# Reading a minibinder interface on a GAF domain

The target was a GAF domain-containing protein from Pseudomonadota: MSPADTFVALHRAVEAASGATLFTVTILDSERQLARRVYSSNANDYPVTGTKPVNANAWTAQVIDRGEVFVANSTAEFAPYFADHALINALGCEAAVNIPVSVDGQVVGTVNVLGARDIFTKDRVAGLNEVVTDHLRALISAFDQVSMEE

The starting design was a 92-residue helical minibinder: MSDFEKLKSNAEEAAKEAEELIKGLDDGDKEEFQEIFNMFVHSFKKFLKLRRKSDGENAEEIERRIRRVLDGLEDFVDYMEEKEKERELEER

In silico complex, binder last:
């Protein structure tokens, strides 16, 4: 299965579990402190990116260093960490979930789901975690195949 | 000036302001914020094109979407101004 097929299948499962106004996938190289958005459900308005540096903050400590899910149900909760929060708002998103994907205790990517204010209830976050767990082998394989592109 | 022409004019002014702010940023921030700005410009161009092809209730909905993008761009301008003030204080 190609990386693209994996990300599309994951996107459809995310839509079924919680819905999403915006769904993206990011690959991470935490040793080199590099990240790249490699999938977007809205390629026209929120495209994939080239390789970007990762700047350490409380979000990276939580999501990358500790491998913990980040949940924000308002713009105020994610605005300190997301430079593009105003663009995210313009796309109709005021809530975000970032689910880290780990290999041997190291975060190698995130699954990112964005939607309306307050949409990410505890039940929806649990459902999203289950979706990512169900696709974990495919995600790890896809992340191994996708280039960080330098 | 019509409501749509006012909205278009306001979007053009906000875009000019954003562009000037980006030119004054450090190289690291400049590339990141240029990419964000380009996404705003793409959204404006898309909805302006759709607006010219529409009438009635469809035109009103597209104008609401343009206003939302404009509000976001104005917030982005405020964010850049705030970040620049913080950086200037740290460099003192």
């Amino acid at each position: 299965m190609s990386p693209a097929d994996t990300f599309v299948a994951l996107h459809r499962a995310v839509e079924a579990a919680s819905g999403a106004t915006l769904f993206t996938v990011t690959i991470l190289d935490s040793e080199r402190q590099l990240a790249r958005r490699v999938y977007s459900s809205n390629a026209n308005d929120y495209p994939v990116t080239g390789t970007k540096p990762v700047n350490a903050n409380a979000w990276t400590a939580q999501v990358i260093d500790r491998g913990e899910v980040f949940v924000a149900n308002s713009t105020a909760e994610f605005a300190p960490y997301f430079a593009d929060h105003a663009l995210i708002n313009a796309l109709g998103c005021e809530a975000a979930v970032n689910i880290p994907v780990s290999v041997d205790g190291q975060v190698v990517g995130t699954v990112n789901v964005l939607g309306a204010r307050d949409i990410f209830t505890k039940d929806r976050v649990a459902g999203l975690n289950e979706v990512v767990t169900d696709h974990l082998r495919a995600l790890i394989s896809a992340f191994d195949q996708v280039s960080m592109e330098e | 000036m019509s409501d749509f022409e006012k909205l278009k004019s306001n979007a053009e002014e906000a875009a000019k302001e954003a562009e000037e702010l980006i030119k004054g940023l450090d190289d690291g921030d400049k590339e990141e914020f240029q990419e964000i700005f380009n996404m705003f410009v793409h959204s404006f161009k898309k909805f302006l094109k759709l607006r010219r092809k529409s009438d009635g209730e469809n035109a009103e909905e597209i104008e609401r979407r343009i206003r939302r993008v404009l509000d976001g761009l104005e917030d982005f301008v405020d964010y850049m101004e705030e970040k620049e003030k913080e950086r200037e204080l740290e460099e003192r």

The target's site combined a helical stretch (His85, Ala86, Leu87 and Asn89 to Leu91), the nearby loop residues Ala83, Asp84 and Gly92, and further loop residues including Asn44, Asp45, Pro47 and Lys52. The binder faced it with helices 2 and 3.

All structures and changes in binding described here were computed, and none was checked by experiment. Each trial mutated the best binder so far, the incumbent, and was compared with it.

## Trial 1: Arg68Leu

Arg68Leu, in helix 3, was predicted to destabilize the complex. The arginine had hydrogen-bonded to the backbone of target Asn89 and packed against target Ala90. Leucine cannot donate that bond, which may explain the loss, although the variant could not be placed reliably. The starting design remained the incumbent.

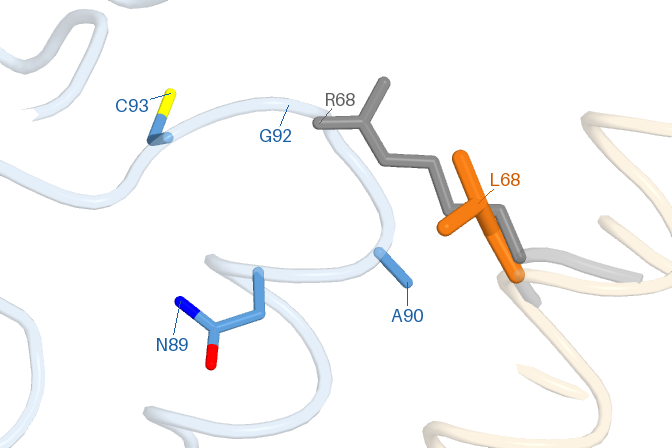
Arg68Leu overlaid on the earlier pose near target Asn89 and Ala90, with the old side chain gray, the new one orange and target residues blue. Only one of the repeated predictions is pictured each time, with dashes for its possible hydrogen bonds; the description keeps to bonds found in a majority of the models.

## Trial 2: Met39His, Arg68Gln, Asp75Asn

Together, Met39His in helix 2 and Arg68Gln and Asp75Asn in helix 3 were predicted to destabilize the complex strongly, and were dropped. Met39 had lain against target Tyr46, Pro47 and Leu87, while Asp75 only grazed target Ala86. Polar histidine may suit that hydrophobic patch poorly, and glutamine has less reach than arginine, but the pose was uncertain and no mutation could be singled out.

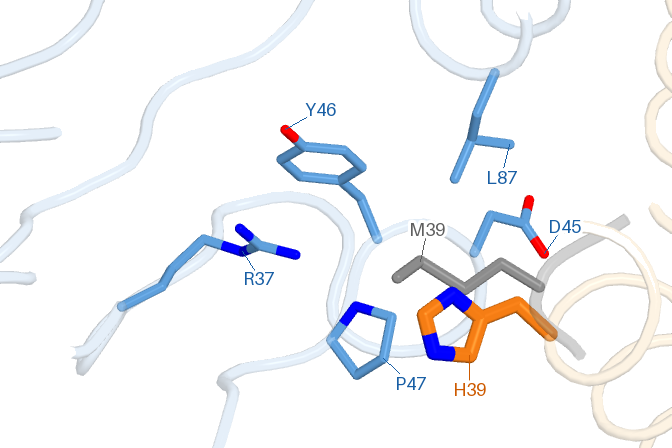
Met39His beside target Tyr46, Pro47 and Leu87.

## Trial 3: Glu32Pro

Predicted stability fell with Glu32Pro, in helix 2, and it was discarded. The glutamate had only brushed target Ala83, and the variant had no dependable binding mode. Proline lacks the backbone amide hydrogen that helices use, so it may have distorted the binding helix.

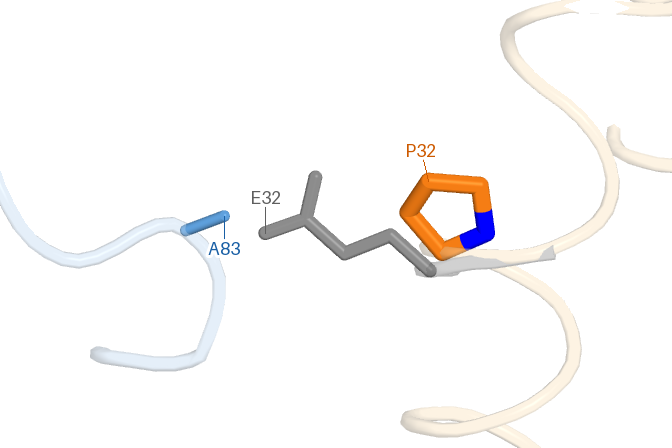
Glu32Pro near target Ala83.

## Trial 4: Gly72Val

Gly72Val, in helix 3, brought a large predicted destabilization and was not kept. The glycine had made only marginal contact with target Ala86. No convincing pose emerged, but a branched side chain plausibly crowded a spot where the two proteins' helices came close.

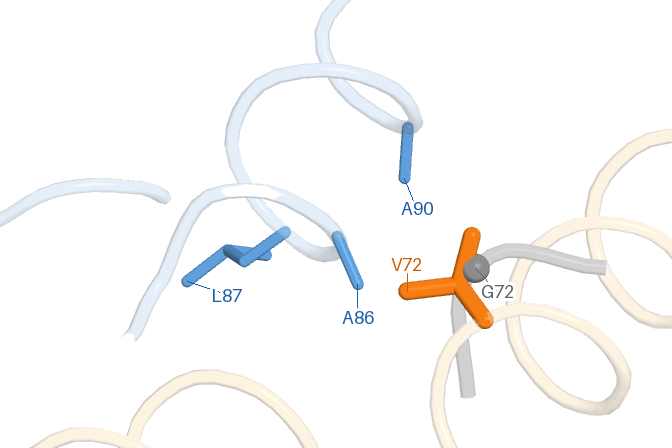
Gly72Val facing target Ala86, Leu87 and Ala90.

## Trial 5: Met39Leu

Met39Leu, in helix 2, was predicted to stabilize the complex and became the incumbent. Leucine retained methionine's packing against target Pro47 and Leu87 but gave up the contact with target Tyr46. The gain may therefore reflect fit: leucine is similarly hydrophobic and has less flexibility to lose on binding.

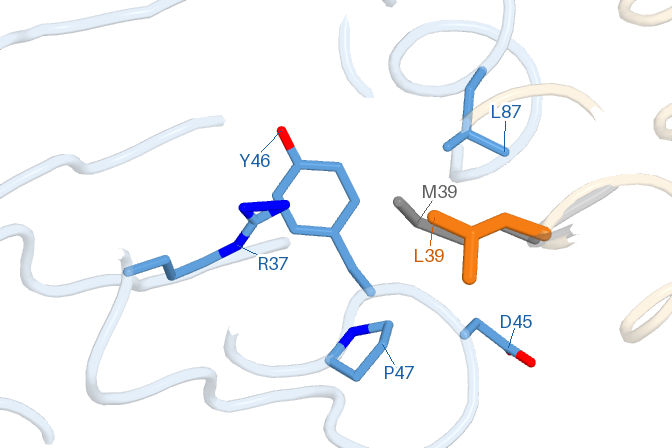
Met39Leu beside target Tyr46, Pro47 and Leu87.

## Trial 6: Lys46Leu

With Lys46Leu, in helix 2, the modelled complex was greatly destabilized, so lysine stayed. It had formed a salt bridge with target Asp45. The variant's placement was unreliable, but leucine offers a carboxylate no partner, suggesting that positive charge mattered here.

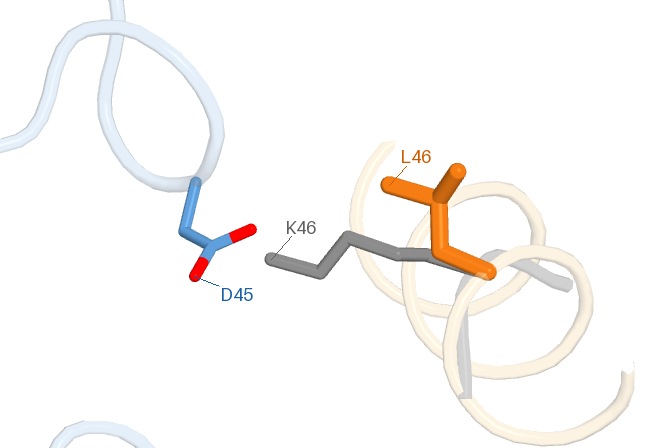
Lys46Leu overlaid on the earlier pose beside target Asp45.

## Trial 7: Arg68Leu

Arg68Leu, now on the Leu39 background, left predicted stability essentially unchanged and was not adopted. In this incumbent, Arg68 packed against target Ala90 without the hydrogen bond to target Asn89, and leucine reduced that packing to a light touch. Having no hydrogen bond to lose may explain why the same mutation cost less than in trial 1.

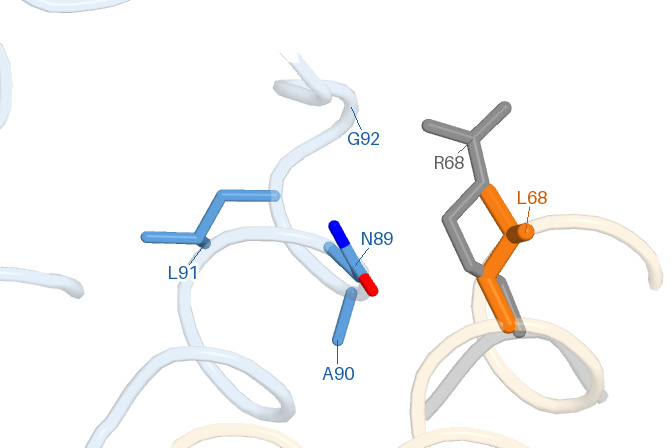
Arg68Leu near target Asn89, Ala90 and Leu91.

## Trial 8: Ile36Thr, Val69Ala, Phe76Trp

A large predicted destabilization followed Ile36Thr in helix 2, combined with Val69Ala and Phe76Trp in helix 3, and the set was rejected. Ile36 had packed against target Ala83 and Asp84. Val69 had skimmed target Ala90, and Phe76 target Ala83 and Ala86. Lost hydrophobic surface or crowding by tryptophan could each be responsible, and there was no trustworthy pose to help decide.

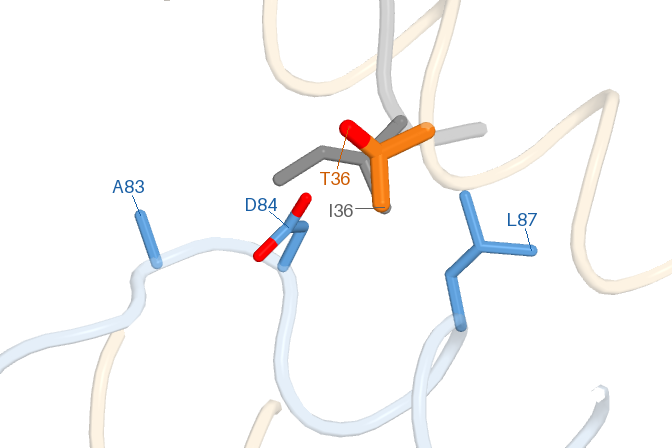
Ile36Thr near target Ala83, Asp84 and Leu87.

## Trial 9: Gly72Ser

Gly72Ser, in helix 3, stabilized the predicted complex and was carried forward. Where glycine had just reached target Ala86, serine packed against target Ala90 and hydrogen-bonded to its backbone. Read alongside Gly72Val, this suggests a gap with room for a small hydroxyl-bearing side chain but not a branched hydrophobic one.

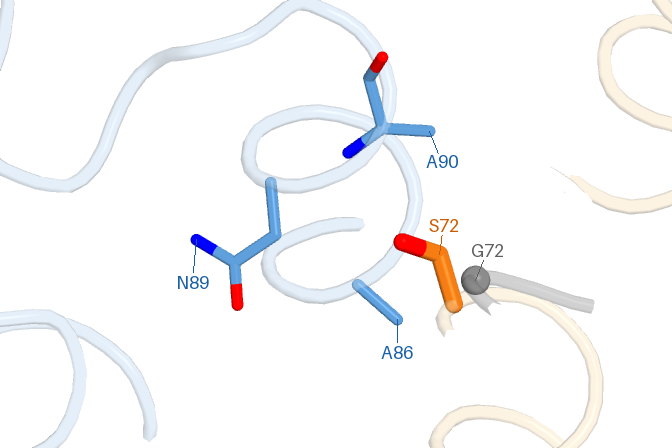
Gly72Ser facing target Ala86, Asn89 and Ala90.

## Trial 10: Glu35Arg, Leu39Val, Tyr79Lys

Glu35Arg and Leu39Val in helix 2, with Tyr79Lys in helix 3, were predicted to destabilize the complex sharply and were set aside. Glu35 had formed a salt bridge with target Lys52, which arginine would tend to repel. Valine shortened the side chain covering target Pro47 and Leu87, and lysine removed the ring resting on target Ala83 and His85. Any of these could have contributed, and the variant's position on the target was unresolved.

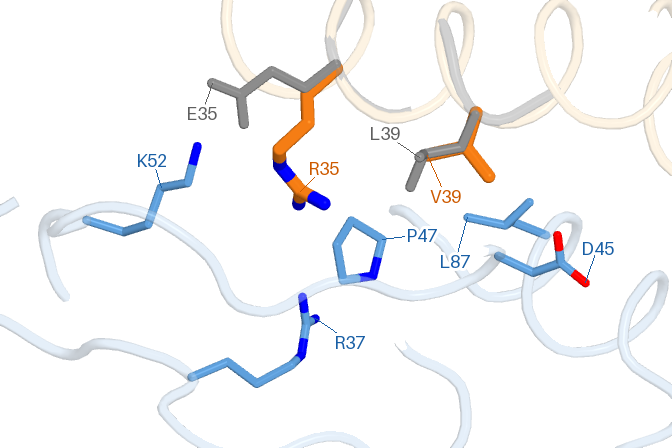
Leu39Val and Glu35Arg overlaid on the earlier pose near target Pro47, Lys52 and Leu87.

## Trial 11: Phe33Val

The complex was predicted to be much less stable with Phe33Val, in helix 2, and the incumbent stood. Phenylalanine had packed against target Ala83, whereas valine made no lasting contact. Elsewhere, binder Arg68 gained packing against target Gly92. These shifts seem small for so large an effect, so the ring may also have supported the binder's own structure.

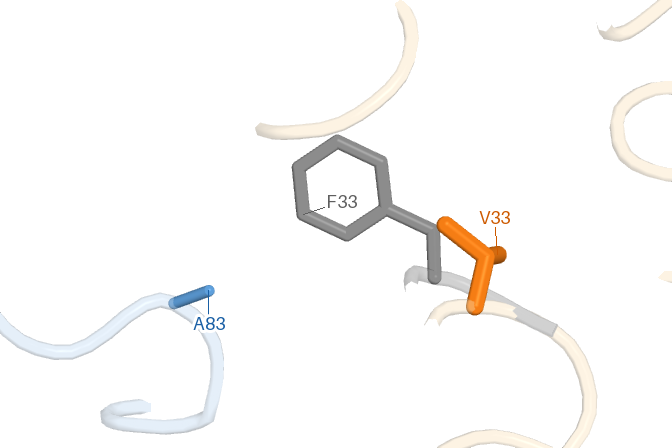
Phe33Val near target Ala83.

## Trial 12: Phe40Trp

Phe40Trp, in helix 2, was computed to destabilize the complex severely and was discarded. Phe40 had sat against target Ala86 and Leu87. Tryptophan is also aromatic, but its larger ring system may not have fitted between the helices. No reliable pose was available to confirm this.

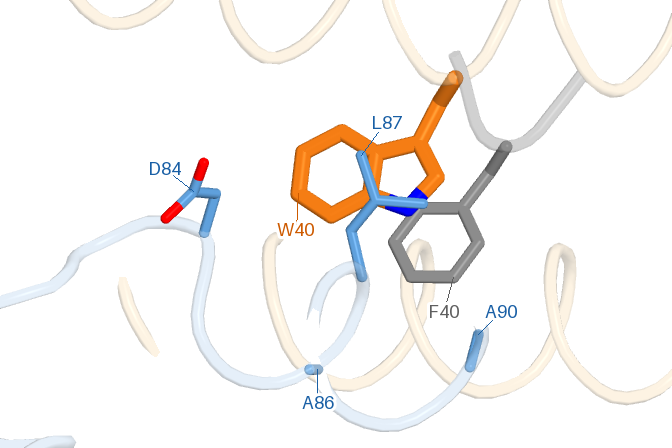
Phe40Trp facing target Ala86, Leu87 and Ala90.

## Trial 13: Ser43Leu, Lys46Arg, Glu84Leu

Ser43Leu and Lys46Arg in helix 2, with Glu84Leu in helix 3, were predicted to stabilize the complex strongly, and all entered the incumbent. Serine had hardly reached target Asp45, whereas Leu43 packed against both it and target Leu91. Arg46 preserved the salt bridge to target Asp45, and binder position 84 had no steady target contact before or after. The added hydrophobic packing is a plausible explanation, but no mutation was tested alone.

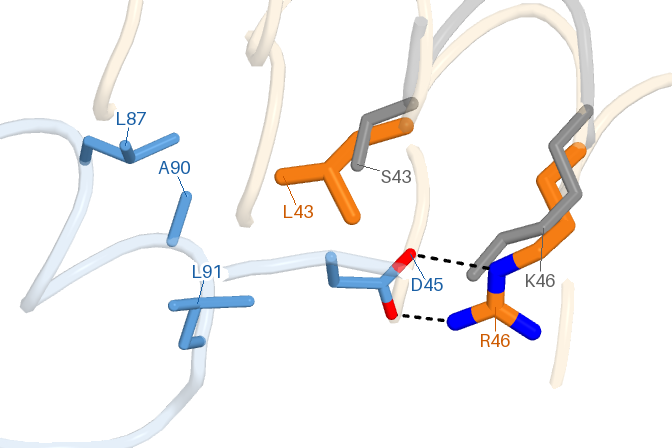
Ser43Leu and Lys46Arg near target Asp45 and Leu91.

## Trial 14: Ile36Arg

Ile36Arg, in helix 2, caused a large predicted destabilization and was not retained. Arginine kept the packing against target Ala83 and Asp84 and added a hydrogen bond to the Ala83 backbone. Binder Leu43 gained contact with target Ala90, and binder Ser72 gained packing and a backbone hydrogen bond with target Ala86. However, binder Phe33 and Tyr79 both lost target Ala83, and Tyr79 also lost target His85. The long, charged side chain may have shifted the binder at the expense of its aromatic packing.

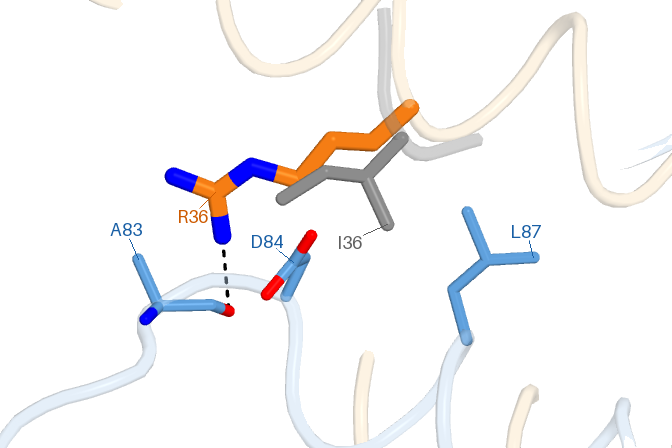
Ile36Arg near target Ala83, Asp84 and Leu87.

## Trial 15: Leu21Ile, His42Asn, Glu91Arg

Leu21Ile, His42Asn and Glu91Arg, in helices 1, 2 and 3 respectively, had little net effect on predicted stability and were not adopted. His42 had hydrogen-bonded to the backbone of target Asn44, and both hydrogen-bonded to and packed against target Asp45. Asparagine kept none of this, and the other positions stayed out of steady contact. The histidine's interactions may have been worth little, unless the other mutations compensated.

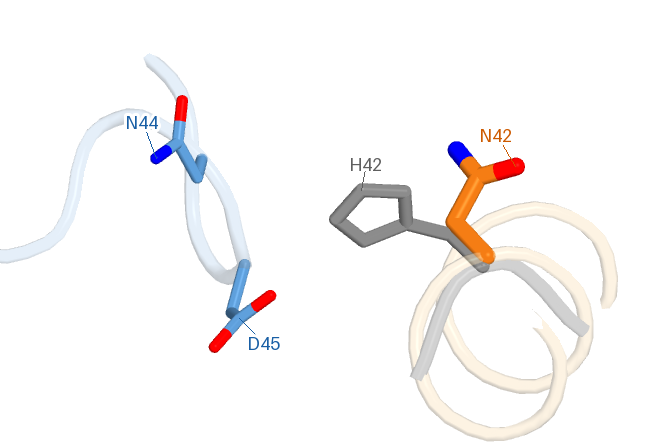
His42Asn beside target Asn44 and Asp45.

## Trial 16: Arg92Asn

Arg92Asn, at the binder's C-terminus, was predicted neither to stabilize nor to destabilize the complex appreciably, so arginine stayed. Neither side chain engaged the target, consistent with a tail lying outside the interface.

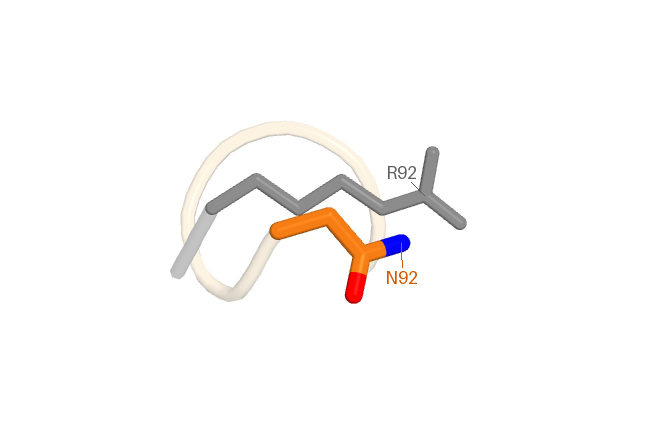
Arg92Asn, with no target residue close enough to be drawn.

## Trial 17: Met80Val

Predicted stability held about level with Met80Val, in helix 3, and the incumbent was retained. Neither residue made steady target contact. Binder Phe40 gained packing against target Ala90 and binder Ser72 against target Asn89, while binder Phe33 lost target Ala83. This suggests that the Phe33 contact was not indispensable in itself.

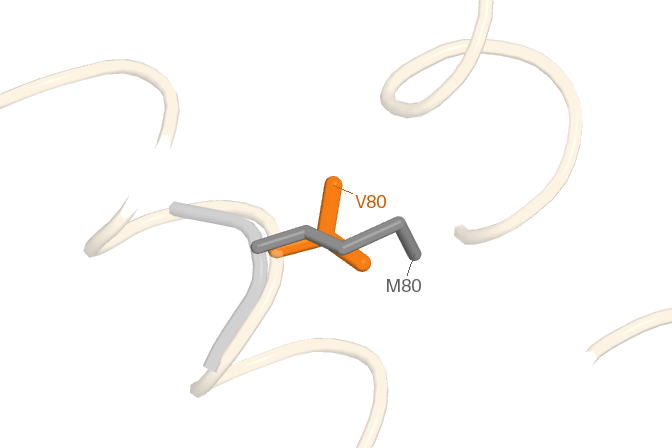
Met80Val, with no target residue close enough to be drawn.

## The final design

The best design came from trial 13 and carried Met39Leu, Ser43Leu, Lys46Arg, Gly72Ser and Glu84Leu. Its interface was modelled with confidence, and its complex was predicted to be far more stable than the starting one.

Final sequence: MSDFEKLKSNAEEAAKEAEELIKGLDDGDKEEFQEIFNLFVHLFKRFLKLRRKSDGENAEEIERRIRRVLDSLEDFVDYMEEKLKERELEER

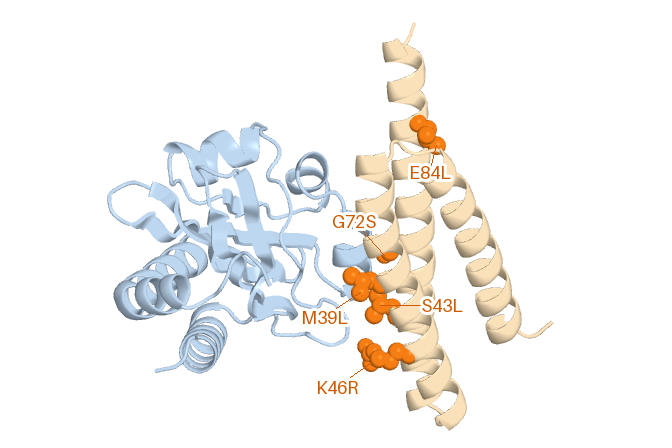
The whole final complex, with the target pale blue, the binder pale orange and side chains that differ from the start as orange spheres.

## What this target wants from a binder

The predictions favored a hydrophobic face on binder helix 2, with Ile36 against target Ala83 and Asp84, Leu39 against target Pro47 and Leu87, and Phe40 against target Ala86 and Leu87. They also favored keeping Phe33. Leu43, reaching target Leu91, extended this face, although it was only tested in combination.

Around that face, they favored a positive side chain at binder position 46 for target Asp45, and a small hydrogen-bond donor at position 72 for the backbone of target Ala90. Binder Glu35 paired with target Lys52 and binder Tyr79 rested on target Ala83 and His85, but neither was tested alone. Binder His42 and Arg68 appeared more negotiable, the latter depending on background.

The predictions disfavored proline at binder position 32, valine at 33 or 72, arginine at 36, tryptophan at 40 and leucine at 46. Overall, they favored side chains sized to the available space over extra bulk, or over new hydrogen bonds gained at the cost of existing packing.